The target is an O-methyltransferase from Bacteroidota, with the sequence: MSTLSDVIEKFCLVNSSPSGDVLKAVYRDTWVNVMYPQMVTNELQGRLLSMISMLVKPQRILETGTFTGYGTICLSAGLSADGRITTIEKNAELETRIRRNIELAGLTEKTELLLGDAKEILQQNFSEKILSFDIIYIDADKENYPAYLNLCWPLLKPGGVLMADNVFWGGKMLEENPKPTKETVGVRLFLTDAAALPWQSRTIIPVGDGLFFGIKSIND

The starting binder is a nanobody (VHH), numbered sequentially along its chain: QVQLVESGGALVQPGGSLRLSCAASGRTSSIGIMRWYRQAPGKEREWVAYINTATGDTLYEDSVKGRFTISRDDARNTVYLQMNSLKPEDTAVYYCAALVVSLTSLETYWGQGTQVTVSS

Predicted structure:
């Protein structure tokens, strides 16, 4: 999904560094062979995620919502030599495809894929990982975005980056609706909760379906 | 560490008005957000209104917009929900919630609820 016109987005992509053969292959494979392929990370957004990763040079990345691994590969672009990315995917049927795409990207030794519900996994397995992640990317089920913010915020290092995809939710965030979907409500509550957190800076970037981007304060 | 006490729930006729109060005590300086939720019999708890304690920004669930107003008295650490033009479908237990924030935590504290009944 994208908030930019097709003409503007293509102009931006033509003027971007190429994503490379691996990302092109993963993107094409997703569109050709996977159900609901429009869930794949927007290509221009992918370029931005990679550049943010390159600037941060993260040791640890956490992603909720792997899908086919396109976003995972983009986020890994700046991983330090010993860096690792942990990514969580609910749909176990995607496991083989994700691992193949990660292997194609040369990321097998740097990636921990966890299969299951991201909310449950974060609740049960991450209590000892406070202030451990340099980048957190929220891209799982939208109704649970407030829960992901709650669970992920303590895990993010001071000065670390938190991003969330789909914060326009296809434009539904800009509409009045007397019966909003639970996904729309989830994204609204995420944004209102996020506004109360101690950020050094935060914004929404109008790329893809809207990208929340925040840098956590270094001091209280 | 934060305690919330709701009050003001009552039986009112359709078209009537009611003001709910939520008094916060304890470590209230860390409260970033105050919210009202409601839960009707047999239904899931749903968000109703929101106020950011630092900016004063408010947001309302669409079905109550224009009828309900959330406000805060900073000096008393109390949040209010003014409910006007009440309808039978507004019947619910109303809960106050506080979002307490720091660099290492984001926790929600809940009150015990106050019953609002709109019926003739």
């Amino acid at each position: 999904m994208s908030t930019l016109s097709d003409v503007i987005e293509k102009f931006c992509l033509v003027n971007s560094s190429p994503s490379g053969d691996v990302l092109k292959a993963v993107y094409r494979d997703t569109w050709v062979n996977v159900m609901y392929p429009q869930m794949v990370t927007n290509e221009l957004q992918g370029r931005l995620l990679s550049m943010i990763s390159m600037l941060v040079k993260p040791q640890r990345i956490l992603e909720t919502g792997t899908f086919t691994g396109y976003g995972t590969i983009c986020l890994s672009a700046g991983l330090s030599a010993d860096g690792r990315i942990t990514t969580i995917e609910k749909n176990a049927e995607l496991e083989t495809r994700i691992r193949r795409n990660i292997e194609l990207a040369g990321l097998t030794e740097k990636t921990e894929l966890l299969l299951g519900d991201a909310k449950e996994i974060l609740q049960q397995n991450f209590s000892e990982k406070i202030l451990s992640f340099d980048i957190i990317y929220i891209d799982a089920d939208k109704e649970n975005y407030p829960a992901y913010l709650n669970l992920c915020w303590p895990l993010l290092k001071p000065g670390g980056v938190l991003m969330a995809d789909n914060v326009f939710w296809g434009g539904k965030m800009l509409e009045e609706n007397p019966k909003p979907t639970k996904e729309t409500v989830g994204v609204r509550l995420f944004l209102t909760d996020a506004a109360a957190l101690p950020w050094q800076s935060r914004t929404i970037i109008p790329v893809g379906d809207g990208l929340f981007f925040g840098i956590k304060s270094i001091n209280d | 560490q934060v305690q919330l006490v709701e009050s003001g729930g009552a039986l009112v006729q359709p078209g009537g008005s009611l003001r709910l109060s939520c008094a916060a005590s304890g470590r209230t300086s860390s409260i970033g957000i105050m919210r009202w939720y409601r839960q009707a019999p047999g239904k899931e708890r749903e968000w109703v209104a929101y106020i950011n304690t630092a900016t004063g920004d408010t947001l309302y669930e669409d079905s109550v917009k224009g009828r309900f107003t959330i406000s805060r008295d900073d000096a008393r650490n109390t949040v209010y929900l003014q409910m006007n033009s009440l309808k039978p479908e507004d019947t619910a237990v109303y809960y106050c919630a506080a979002l307490v924030v720091s660099l290492t935590s984001l926790e929600t504290y809940w009150g015990q609820g106050t019953q609002v009944t709109v019926s003739s």

All structures and effects on binding described here are computed predictions, and none has been measured.

The first trial, Leu106Ala in the binder's CDR3 loop, is predicted to improve binding. Leucine lies against target Leu149, Asn150 and Leu197 and makes a backbone hydrogen bond to Asn150. Alanine retains only the Asn150 packing but adds target Trp153, while elsewhere binder Leu59 meets target Arg188. The smaller side chain may let the nanobody settle differently. This variant becomes the parent, the design on which further mutations are made.

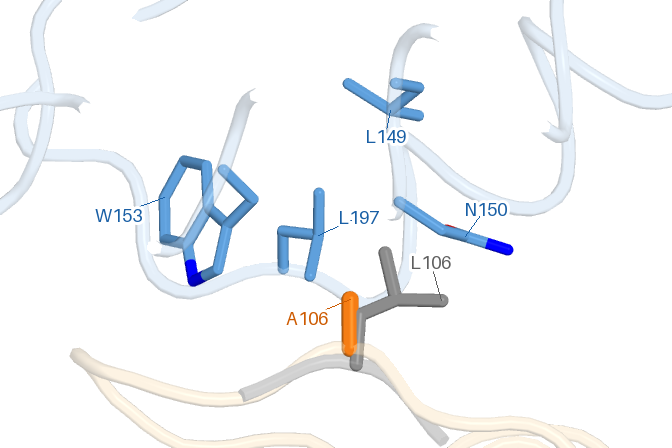
Leu106Ala, with the old side chain in gray, the new in orange, and target Leu149, Asn150, Trp153 and Leu197 in blue. Here and below, any dashes link polar atoms that lie close in one sampled model; the text counts only contacts that most of the models share.

Leu103Asp, also in CDR3, gives a poorer predicted binder and is dropped. Leucine rests on target Pro198, Lys216, Ser217, Asn219 and Asp220, with backbone hydrogen bonds to Trp153 and Lys216. Aspartate keeps only the bond to Lys216, plausibly because a short, charged side chain packs poorly here and is repelled by Asp220.

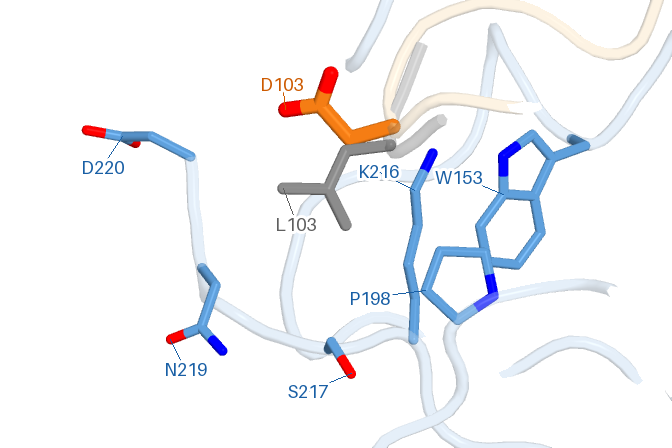
Leu103Asp among target Trp153, Pro198, Lys216, Ser217, Asn219 and Asp220.

Combining Asn52Trp in CDR2 with Leu99Ala and Thr104Tyr in CDR3 is predicted to impair binding severely. In the parent, Asn52 grazes target Ala195 and Ala196, Leu99 lies on target Asp193, and Thr104 on target Leu131. The variant cannot be placed reliably on the target, so its contacts offer no explanation.

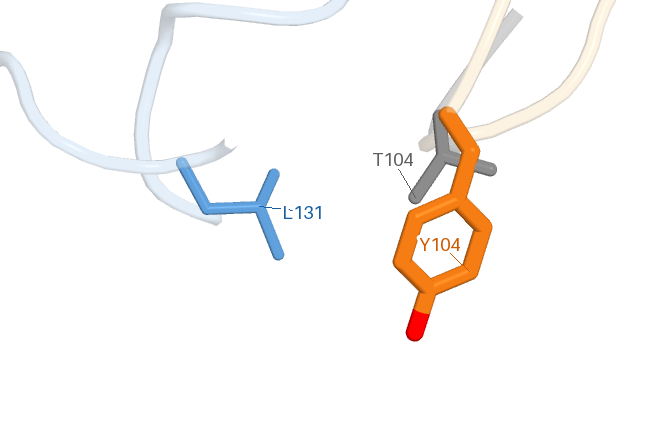
Thr104Tyr beside target Leu131.

Arg35Lys in CDR1, with Ser102Arg and Leu103Tyr, yields a far poorer predicted binder. Lys35 preserves the salt bridge to target Asp193 but loses arginine's contacts with Leu189 and Thr192. Arg102 keeps the backbone hydrogen bond to target Trp153. Tyr103 reaches target Leu131, Pro158 and Ile218 while leaving Pro198 and Trp153, and binder Ala106 also parts from Trp153. The ring may displace the loop, although no single mutation can be blamed.

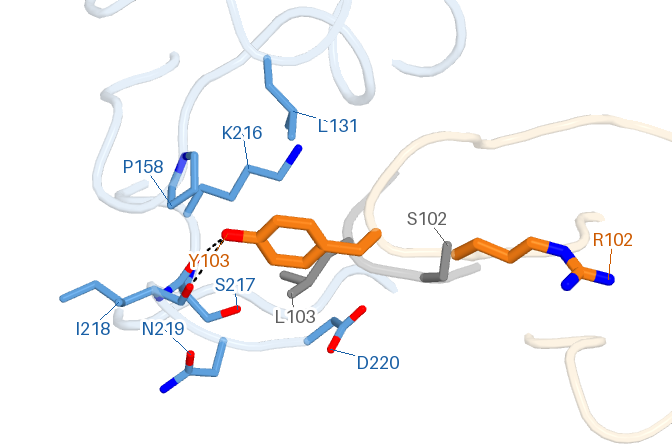
Leu103Tyr and Ser102Arg with target Leu131, Pro158 and Lys216 through Asp220.

Gly32Val, in CDR1, is predicted to impair binding. Valine packs against target Ala196, which glycine only brushes, but binder Leu103 loses its hold on target Trp153 and Pro198. Added bulk in one loop seems to disturb the seating of another.

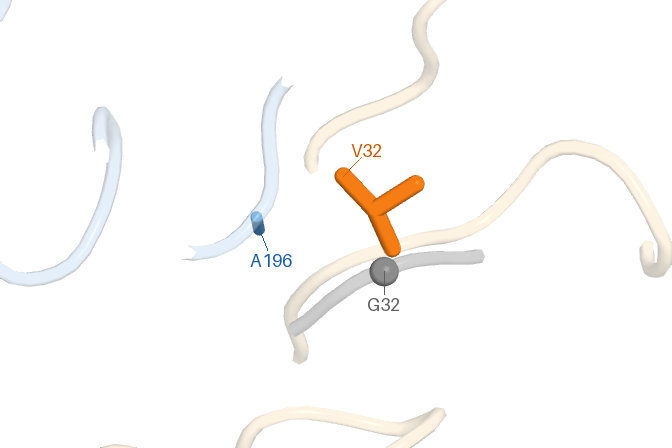
Gly32Val beside target Ala196.

The next trial joins Ile33Val, Leu103Arg and Thr104Ser, and the result is a poorer predicted binder. Val33 largely withdraws from target Asp193 and Ala196, and Ser104 leaves target Leu131. Arg103 retains both backbone hydrogen bonds and lies on target Pro158 and Asp220, but no longer packs against Pro198, Lys216, Ser217 or Asn219. Thinner packing at any of these positions could be responsible.

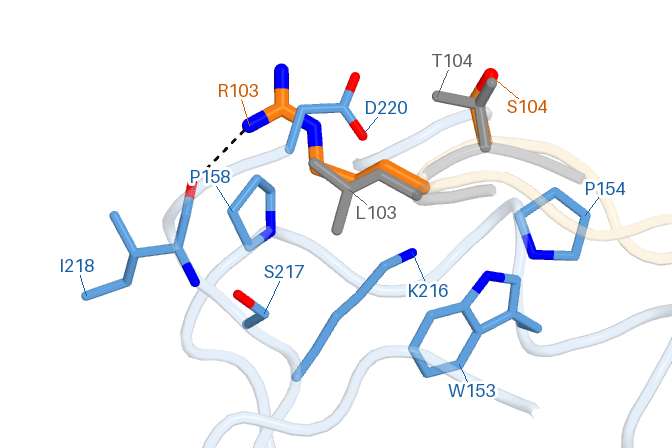
Leu103Arg and Thr104Ser near target Trp153, Pro154, Pro158, Lys216 and Asp220.

Ile33Val, Leu103Met and Ser105Tyr together make a better predicted binder, which becomes the parent. Val33 again gives up packing, and Tyr105, like serine, only skims target Trp153 and Pro154. Met103 loses target Asn219 and the bond to Trp153, but adds Pro158 while holding Pro198, Lys216, Ser217 and Asp220. A flexible, nonpolar chain spanning both prolines is a plausible source of the gain, though it is not tested alone.

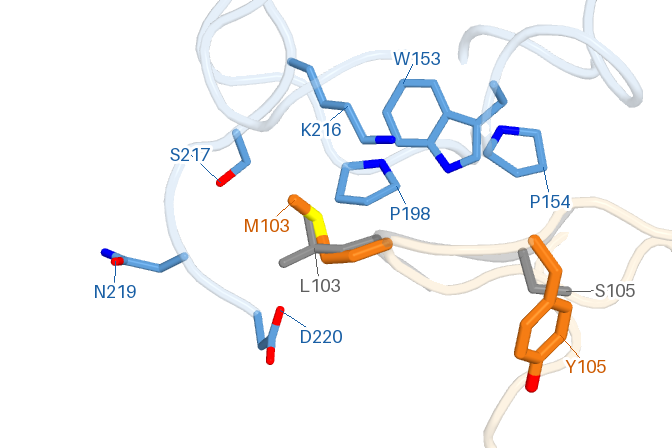
Leu103Met and Ser105Tyr near target Trp153, Pro154, Pro198, Lys216 and Asp220.

With Gly32Lys and Arg35Gly, binding is predicted to be greatly impaired. Lys32 makes hardly any contact, Gly35 forfeits the salt bridge to target Asp193, and binder Met103 slips off target Pro198 and Ser217. The missing charge pair is a likely cause, but a side chain at position 32 may contribute, as valine there also loosened CDR3.

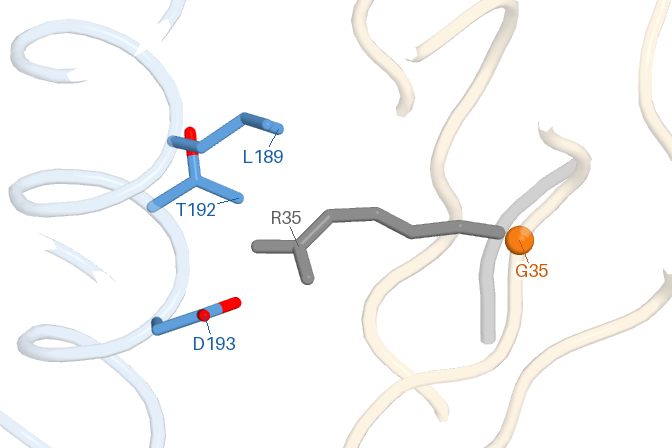
Arg35Gly facing target Leu189, Thr192 and Asp193.

Thr104Ser alone leaves predicted binding about the same, and the parent stands. Serine exchanges packing on target Leu131 for glancing contact with Ile130, Trp153 and Pro154. Threonine's methyl group thus appears dispensable. Since Ile33Val is compatible with an improvement, Leu103Arg becomes the likeliest liability in the earlier combination of these three.

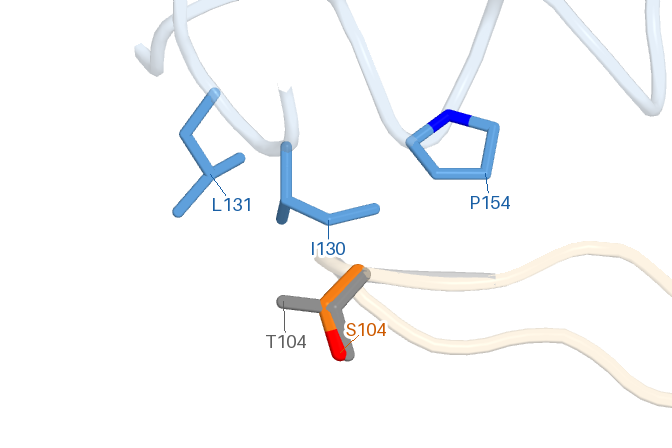
Thr104Ser with target Ile130, Leu131 and Pro154.

Met103Leu and Ala106Leu restore two starting residues and give a much poorer predicted binder. Both leucines largely resume their original contacts, giving up packing on target Pro158 and Trp153 respectively, and binder Glu44 loses its salt bridge to target Lys182. Val33 and Tyr105 are still present, so they seem insufficient to sustain the earlier gains.

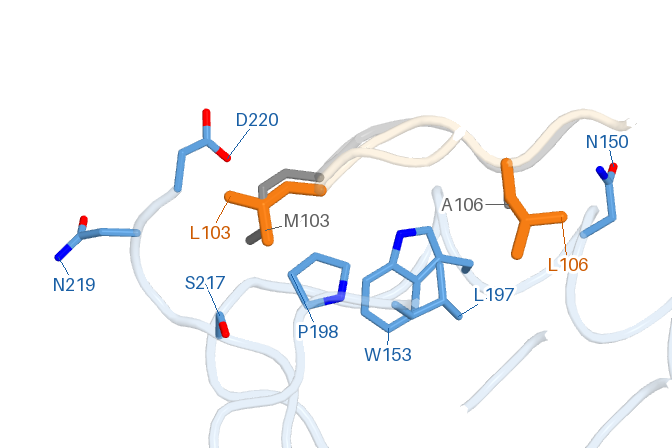
Met103Leu and Ala106Leu near target Asn150, Trp153, Leu197, Pro198 and Asp220.

Predicted binding is essentially unchanged by Met34Asn, which is not retained. Neither side chain at this CDR1 position makes a lasting contact with the target.

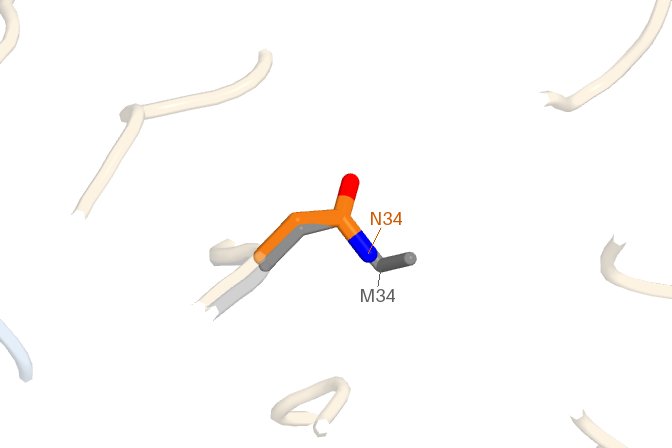
Met34Asn, with no target residue near enough to be drawn.

Tyr50Leu in CDR2, together with Leu99Ile and Tyr105Val, is predicted to impair binding. Leu50 still lies on target Thr192, Ile99 on target Asp193, and Val105 remains peripheral. Binder Trp47 trades target Arg188 for Val185, and binder Met103 gains a backbone bond to target Trp153. These modest shifts do not explain the loss.

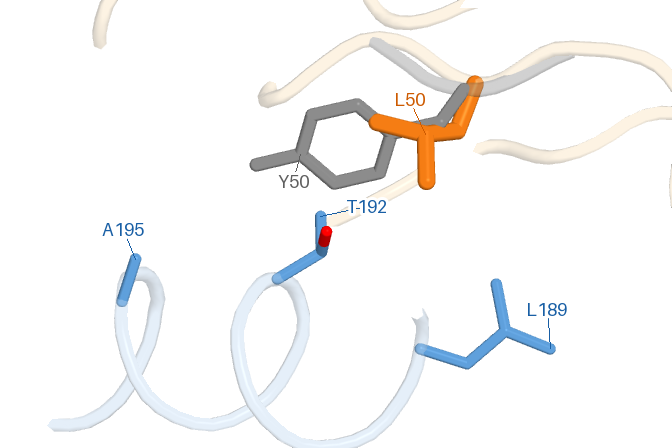
Tyr50Leu with target Leu189, Thr192 and Ala195.

The variant carrying Leu99Thr and Ala106Val is a far poorer predicted binder. Thr99 no longer reaches target Asp193, whereas Val106 keeps alanine's partners, target Asn150 and Trp153. Binder Val33 and Asn52 gain contacts with target Ala196 and Ala195 respectively, but the salt bridge from binder Glu44 breaks. Less bulk at 99, more at 106, or both may tilt the nanobody.

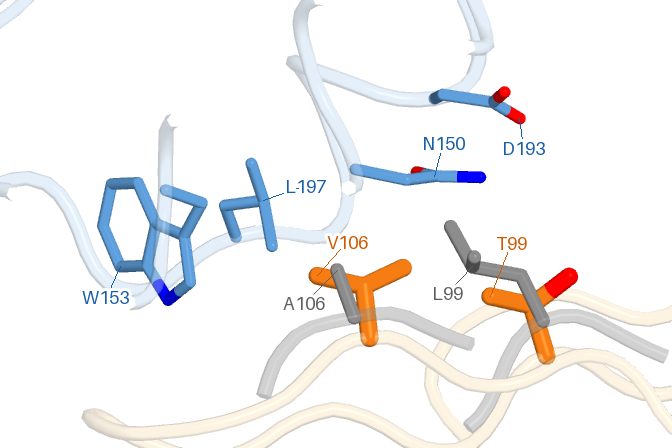
Ala106Val and Leu99Thr with target Asn150, Trp153, Asp193 and Leu197.

Ser102His makes no appreciable difference to predicted binding, and serine stays. Both residues hydrogen-bond to target Trp153 through their own backbone, which probably explains the tolerance. A new contact between binder Thr104 and target Ile130 brings no evident benefit.

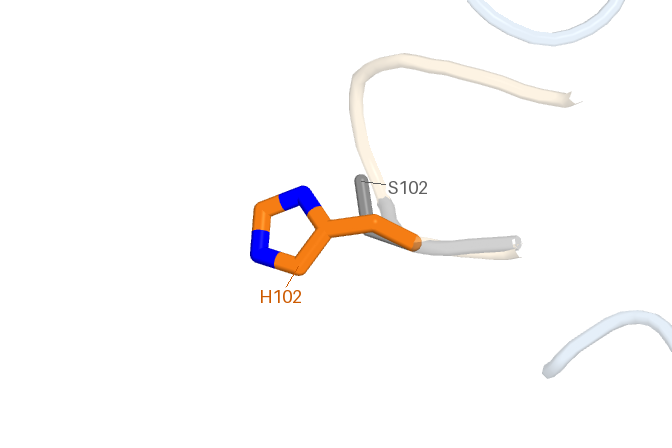
Ser102His, with no target residue close enough to be drawn.

Pairing Met34Asn with Arg35Lys is predicted to improve binding, and both mutations pass into the parent. Asn34 has no steady partner, and Lys35 forms the same salt bridge to target Asp193 as arginine, so the contacts do not account for the gain. Because Met34Asn alone is neutral, lysine is the likelier contributor, perhaps in concert with it. The earlier setback involving Arg35Lys may therefore reflect its companion mutations or its different parent.

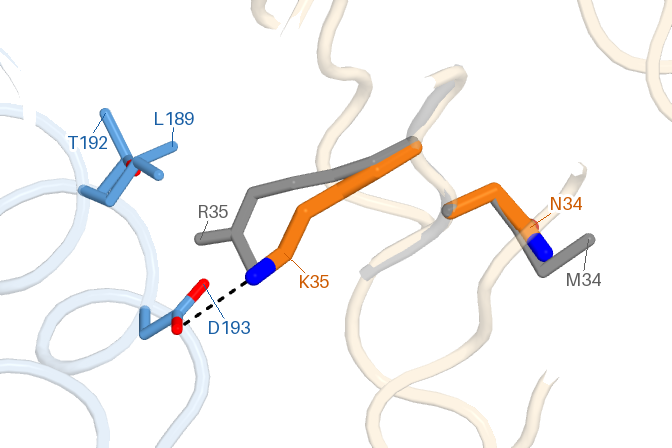
Arg35Lys and Met34Asn with target Leu189, Thr192 and Asp193.

Lys35Tyr produces a poorer predicted binder. The salt bridge to target Asp193 becomes a hydrogen bond from an uncharged side chain, and added contact between binder Thr104 and target Ile130 does not compensate. The aspartate appears to prefer a positively charged partner.

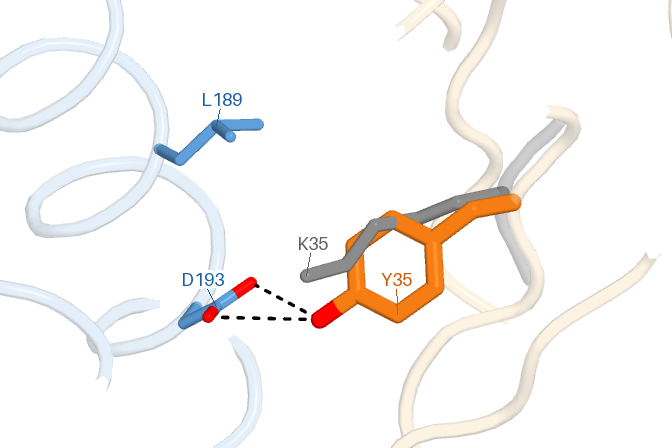
Lys35Tyr facing target Leu189 and Asp193.

The best design overall carries Ile33Val, Met34Asn, Arg35Lys, Leu103Met, Ser105Tyr and Leu106Ala. It is a far better predicted binder than the starting nanobody, and its interface is modelled with confidence. Its sequence is: QVQLVESGGALVQPGGSLRLSCAASGRTSSIGVNKWYRQAPGKEREWVAYINTATGDTLYEDSVKGRFTISRDDARNTVYLQMNSLKPEDTAVYYCAALVVSMTYAETYWGQGTQVTVSS

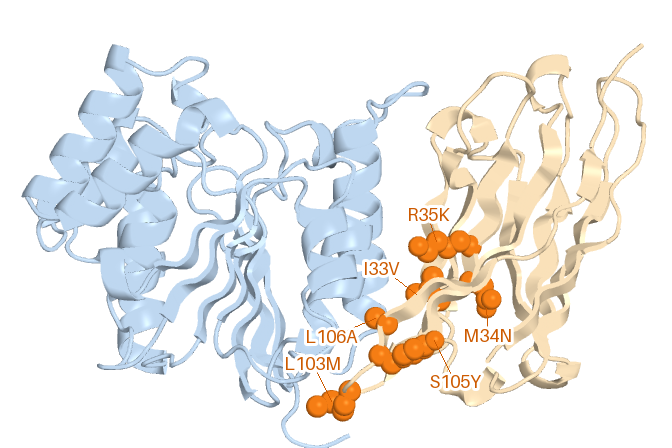
The final complex, with the target in pale blue, the binder in pale orange, and side chains that differ from the start as orange spheres.

Against this target, the predictions favor a positive charge at binder position 35, with lysine doing best, to pair with target Asp193, and leucine at 99 to pack against the same residue. Position 103 appears best served by a flexible, nonpolar side chain such as methionine, reaching target Pro158 and Pro198 while its backbone bonds to Lys216. Position 106 favors a small residue, alanine, against target Asn150 and Trp153. Around these, binder Trp47, Tyr50 and Leu59 cover the target helix from Val185 to Thr192, binder Val101 rests on target Leu197, and framework Glu44 and Lys65 pair with target Lys182 and Glu176, although none of these is varied alone. Binder positions 34, 102 and 104 tolerate the single mutations tried. The predictions argue against removing the charge at 35, adding bulk at 32 or 106, and placing aspartate at 103. Less certainly, since the evidence comes from combined mutations, they also disfavor arginine or tyrosine at 103 and replacement of Leu99.